Substitutions in a minibinder against a phasin protein

The surface this binder covers is mostly helical: two stretches of helix and the loop between them, on a phasin protein from Erythrobacteraceae (the sequence may be just one domain). Alanines, leucines, a valine and a methionine make a hydrophobic strip, with acidic side chains toward one end and an arginine and a glutamine at the loop end. The minibinder has 74 residues and four helices, and meets this surface chiefly through helices 1 and 2.

Target sequence: MDIPTPRFTKPAGQEPRDTSSKLSRQWTAVQDAGQAVAMMAGLAPEKPNSKIRNFPALIKDVEGWRLELAKSHITDMAAMMQPGVAALLAVNARGQDATAAALTLWREYHATREAVLALLPESGKMGPPRSA

Starting binder sequence: MRRRRLSRSELFRELKKGFRKRLEESDDPAEVIIAAIVIFRYFRTGEPLEEVLKTFGVDEDLVPLIREILREFQ

Nothing here is measured: the structures and the effects on binding come from a structure prediction model and are at best plausible estimates. Each variant is compared with the parent sequence, meaning the best design up to that point. All substitutions are in the binder.

1. F19I+P29Y. Binder Phe19, in helix 1, has no consistent contact with the target, while Pro29, in helix 2, nestles against target Val91, Arg94 and Gln96. The pair is predicted to destabilize the complex severely and is dropped. The model cannot place the variant reliably, so there are no new contacts to read. A bulky tyrosine may not fit where the compact proline sits, but the change at position 19 could also contribute.

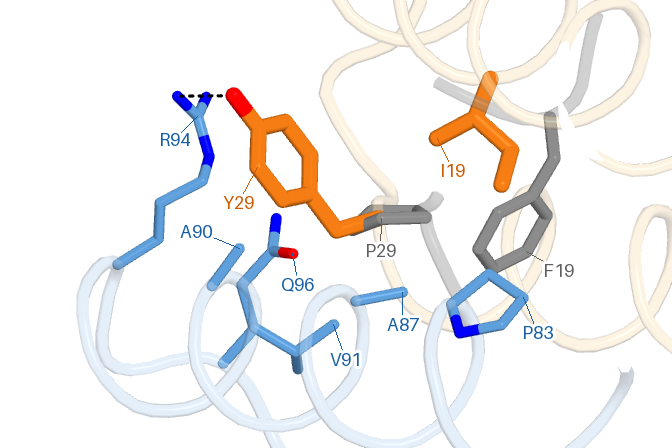
Close-up of P29Y and F19I with target Ala87, Val91, Arg94 and Gln96 among the residues drawn; in the close-ups, old side chains are gray, new ones orange and target residues blue. The close-ups each come from a single predicted structure, whose polar contacts are dashed; only those that persist from model to model count as bonds in the text.

2. S26E+R44H. Ser26, in the binder loop after helix 1, makes a backbone hydrogen bond to target Arg94. Arg44, in helix 2, lies against target Asp76, forms a salt bridge with Glu108 and hydrogen-bonds to Thr112. A large destabilization is predicted, and the parent sequence stands. Again the docking is uncertain. Histidine is shorter than arginine and mostly neutral, so it probably serves this acidic patch poorly, though its effect cannot be separated from that of the loop substitution.

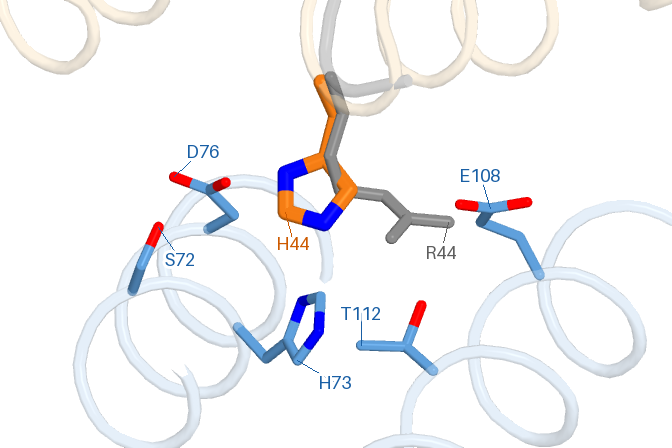
R44H, with the variant laid onto the earlier design's pose, near target Asp76, Glu108 and Thr112.

3. K16A+S26L. Lys16, in helix 1, only grazes target Pro83, and Ser26 has its backbone bond to target Arg94. This variant is predicted to destabilize the complex greatly and is discarded. No dependable binding mode emerges. Both variants that replace Ser26 fare badly, which suggests that the loop needs a small residue to hold its shape, but each carries a second substitution.

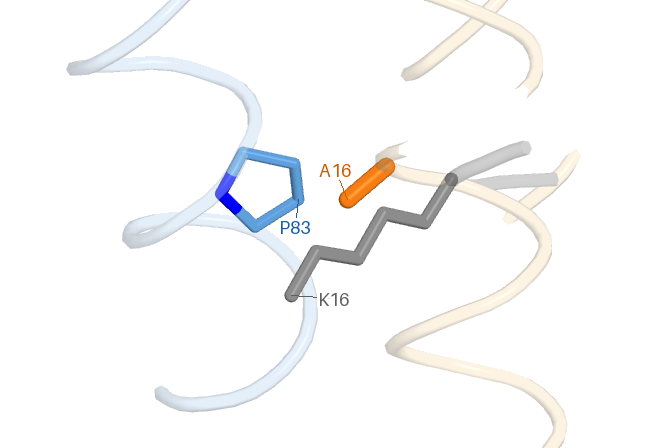
K16A beside target Pro83.

4. P64R. Pro64 lies in binder helix 4 and makes no lasting contact with the target. The substitution is predicted to stabilize the complex substantially, and it enters the parent sequence. Arg64 does not engage the target either, so its contacts do not explain the gain. Proline lacks the amide hydrogen used in helical hydrogen bonding, and replacing it may steady the binder's own fold.

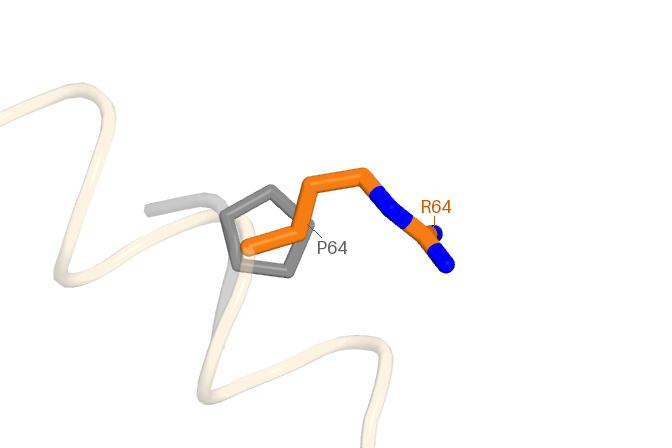
P64R, with no target residue close enough to be drawn.

5. I33V+F40H. Both positions are in helix 2. Ile33 touches target Ala87, Leu88 and Ala101, and Phe40 now covers target Asp76, Ala79 and Met80. Together the substitutions are predicted to destabilize the complex, so neither is kept. Val33 holds on to the alanines but no longer reaches Leu88. His40 hydrogen-bonds to Asp76 and stays against Met80 but loses Ala79, and binder Arg8 loses its salt bridge to Asp76. The new hydrogen bond apparently does not make up for what is given away.

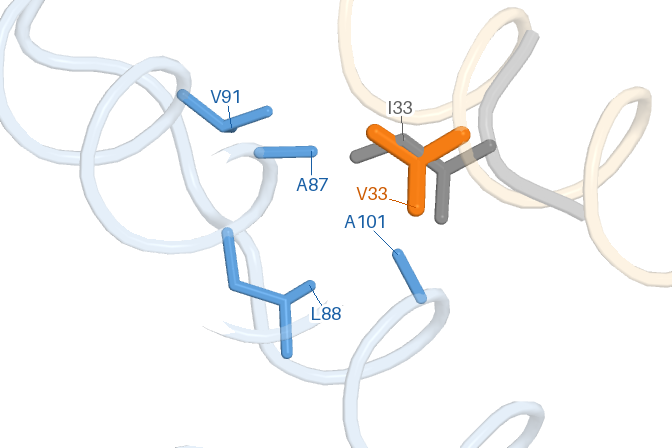
I33V among target Ala87, Leu88, Val91 and Ala101.

6. F40H+I66V. Phe40 starts from the same seat on target Asp76, Ala79 and Met80, and Ile66, in helix 4, is off the interface. The prediction is a less stable complex, and the parent sequence is retained. His40 touches only Met80, while Val66 stays clear of the target. The smaller footprint at position 40 is the more obvious suspect.

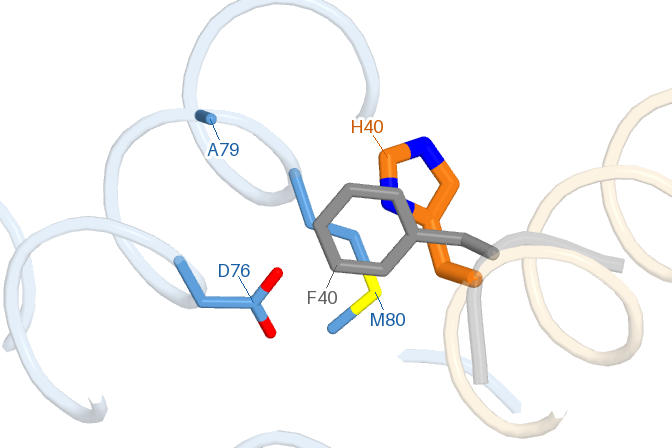
F40H with target Asp76, Ala79 and Met80.

7. R20E+F40H. Here the replacement of Phe40, which spans target Asp76 to Met80, accompanies a charge reversal at Arg20, a helix 1 residue with no regular target contact. This combination is also predicted to destabilize the complex and is set aside. Glu20 finds no partner on the target. His40 lies against Asp76 and Met80 and hydrogen-bonds to the Asp76 backbone, but Ala79 is again uncovered, which may be the cost.

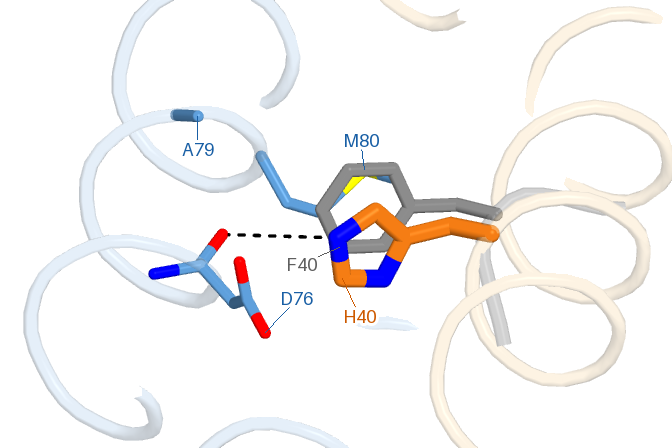
F40H near target Asp76, Ala79 and Met80.

8. F40H. This time the only change is to the ring that rests on target Asp76, Ala79 and Met80. On its own it is predicted to destabilize the complex, and Phe40 stays. His40 keeps just Met80, and the salt bridge from binder Arg8 to Asp76 disappears. The histidine is therefore sufficient to cause a loss, whatever its partners did in the previous variants. Presumably a smaller, polar ring covers the nonpolar alanine and methionine less well than a phenyl ring.

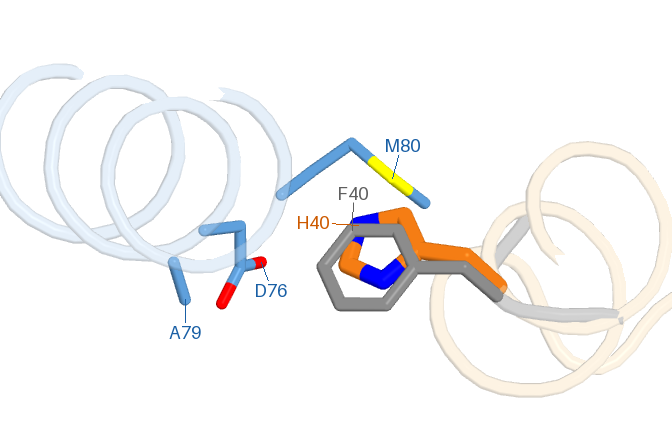
The single substitution F40H, facing target Asp76, Ala79 and Met80.

9. F40H+E72G. Along with Phe40 and its patch of target Asp76, Ala79 and Met80, this variant changes binder Glu72, which lies in helix 4 and does not engage the target. Destabilization is again predicted, leaving the parent sequence unchanged. Gly72 makes no contact, His40 touches Met80 alone, and the Arg8 salt bridge is lost. The pattern matches F40H by itself, so there is little to learn about the glycine.

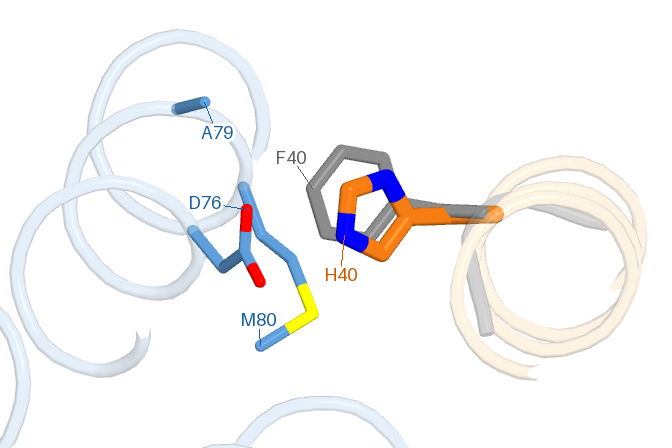
F40H alongside target Asp76, Ala79 and Met80.

10. F12Y+F19V. Phe12, in helix 1, touches target Asp76 and Ala79 in the starting design but has no persistent contact in the current parent sequence, and neither does Phe19. The variant is predicted to stabilize the complex, and both substitutions are carried forward. Tyr12 settles against Asp76 and Ala79 and hydrogen-bonds to Asp76, and binder Arg8 gains a hydrogen bond to target Ser72. Val19 remains off the interface. Tyrosine plausibly suits this spot by offering a ring to the alanine and a hydroxyl to the aspartate, although the two substitutions are not tested apart.

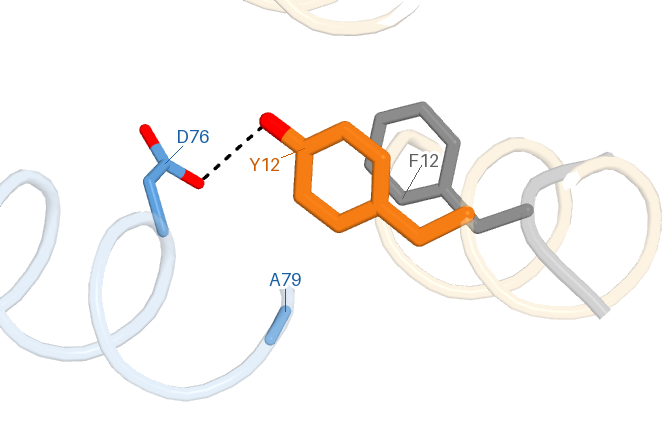
F12Y with target Asp76 and Ala79.

11. I37W. Ile37, in the middle of helix 2, sits against target Thr104, Leu105 and Glu108. Tryptophan here is predicted to destabilize the complex heavily and is not adopted. The model finds no convincing arrangement of the two chains. Most likely the indole is too large for a position at the centre of the interface and holds the helices apart.

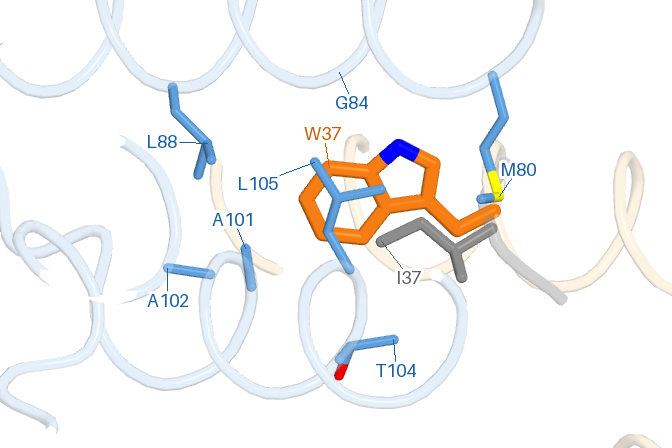
I37W amid target residues including Met80, Leu88, Ala101, Thr104 and Leu105.

12. R8N+R41K. Arg8, in helix 1, hydrogen-bonds to target Ser72 and forms a salt bridge with Asp76. Arg41, in helix 2, lies along target Glu108 and pairs with its charge. Predicted stability is essentially unchanged, so the parent sequence remains. Lys41 preserves both the packing and the salt bridge, suggesting that either basic side chain will do. Asn8 hydrogen-bonds to Asp76 and touches Ala79, while binder Tyr12 leaves those residues for target Pro83. This end of helix 1 seems able to trade one set of contacts for another.

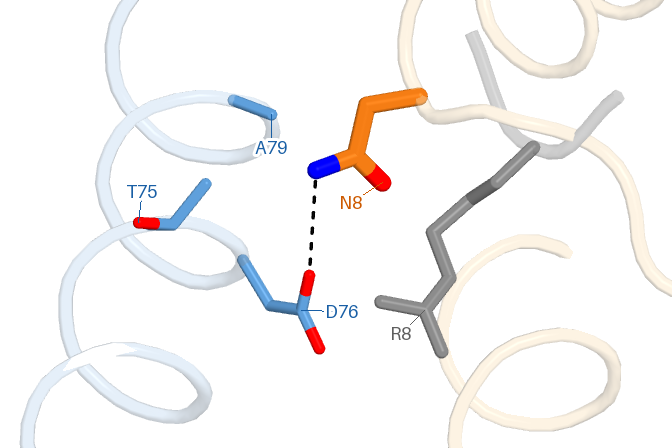
R8N, with the old binder laid onto the new pose, beside target Thr75, Asp76 and Ala79.

13. F40V. The phenyl ring over target Asp76, Ala79 and Met80 gives way to a small, branched hydrophobic side chain. The complex is predicted to be far less stable, and the substitution is rejected. The binder's position can no longer be assigned with confidence. Since histidine loses less, hydrophobicity alone seems insufficient here, and the reach and flat face of a ring probably matter.

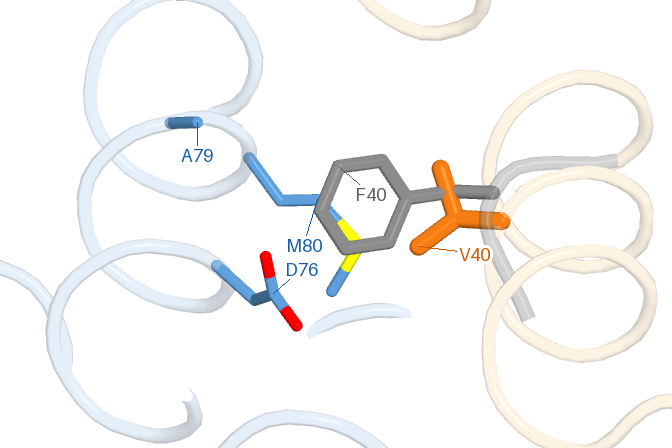
F40V opposite target Asp76, Ala79 and Met80.

14. L23F+F40S. Leu23, in helix 1, touches target Ala87 in the starting design but by now keeps only a backbone hydrogen bond to target Arg94. Phe40 still covers Asp76, Ala79 and Met80. The model predicts marked destabilization, and the parent sequence is kept. Phe23 retains the backbone bond and spreads over target Ala87, Ala90 and Val91, whereas Ser40 has no stable contact at all. Given the other variants at position 40, loss of that ring is the likely cause, and it could mask any benefit of Phe23.

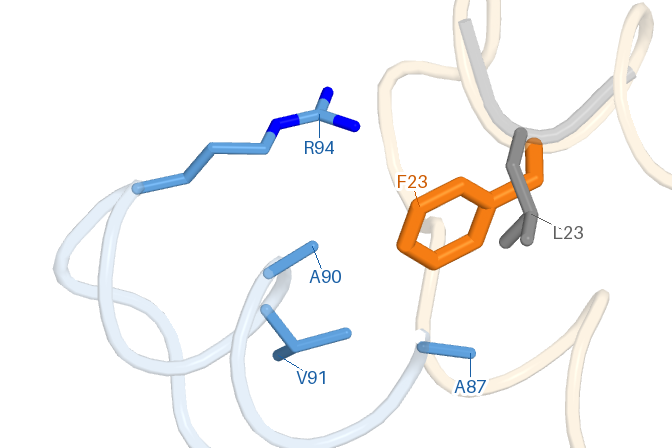
L23F with target Ala87, Ala90, Val91 and Arg94.

15. I34A. Ile34, in helix 2, rests on target Ala100, Ala101 and Thr104. Trimming it to alanine is predicted to destabilize the complex sharply, so the isoleucine stays. The variant has no well-defined docking. Target alanines offer only short side chains, so the binder probably has to supply the bulk that closes the gap.

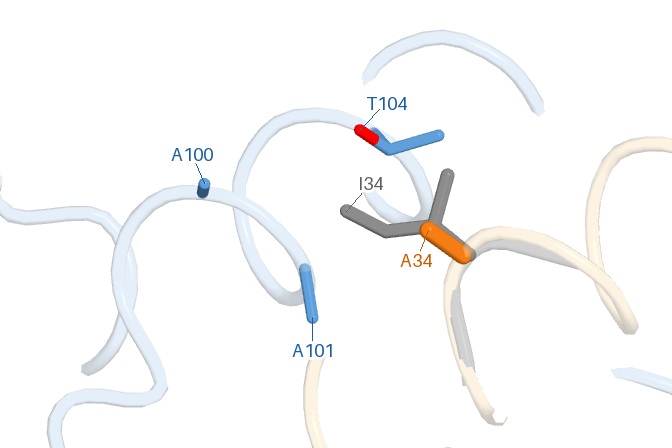
I34A, with the variant laid onto the earlier design's pose, near target Ala100, Ala101 and Thr104.

16. L23M+I33V. Leu23 contributes its backbone bond to target Arg94, and Ile33 touches target Ala87, Leu88 and Ala101. The pair is predicted to stabilize the complex and joins the parent sequence. Met23 keeps the backbone bond and reaches Ala87. Val33 retains Ala87 and Ala101 but gives up Leu88, and binder Ile34 loses Thr104. The flexible methionine may fit the shallow surface well, but neither substitution is isolated, and the contacts only partly explain the gain. Valine is evidently acceptable in this setting, consistent with F40H accounting for the loss in variant 5.

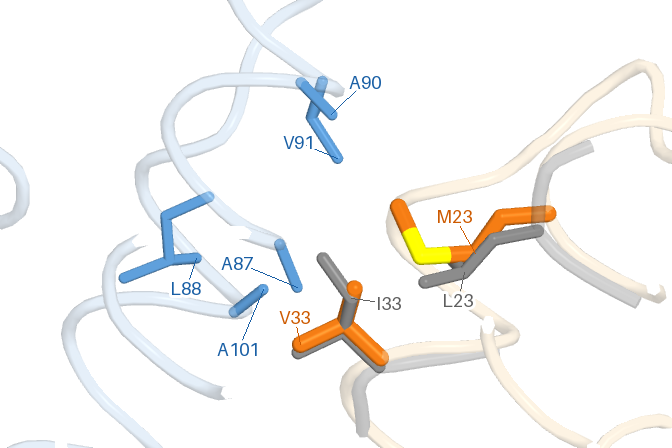
I33V and L23M with target Ala87, Leu88, Ala90, Val91 and Ala101.

This last variant is the best design overall. It carries F12Y+F19V+L23M+I33V+P64R, its interface is modelled with confidence, and it is predicted to form a much more stable complex than the starting binder.

Final binder sequence: MRRRRLSRSELYRELKKGVRKRMEESDDPAEVVIAAIVIFRYFRTGEPLEEVLKTFGVDEDLVRLIREILREFQ

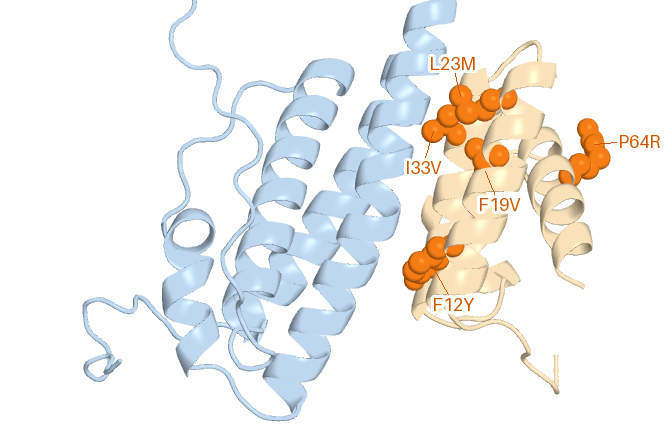
The whole final complex, with the target pale blue, the binder pale orange and the side chains that differ from the start as orange spheres.

Against this target, the predictions favor a closely fitted hydrophobic face on binder helix 2. The clearest preferences are phenylalanine at position 40 over target Ala79 and Met80, isoleucine at 34 against Ala100 and Ala101, and a medium-sized aliphatic residue at 37 against Thr104 and Leu105. Position 33 accepts valine or isoleucine, and Phe56, never varied, adds packing from helix 3 against Thr104 and Glu108.

At the acidic end, the favored designs meet target Glu108 with basic residues at binder positions 41 and 44, and target Asp76 with hydrogen-bond donors such as Tyr12 and arginine or asparagine at position 8. At the loop end, they keep Pro29 and the backbone bonds from binder residues 23, 26 and 27 to target Arg94 and Gln96, with Met23 lying on Ala87. Away from the interface, arginine is strongly preferred to proline at position 64.

The predictions argue against a smaller or more polar residue at 40, alanine at 34 and tryptophan at 37. Replacing Ser26, Pro29 or Arg44 also looks risky, though that evidence comes only from paired substitutions.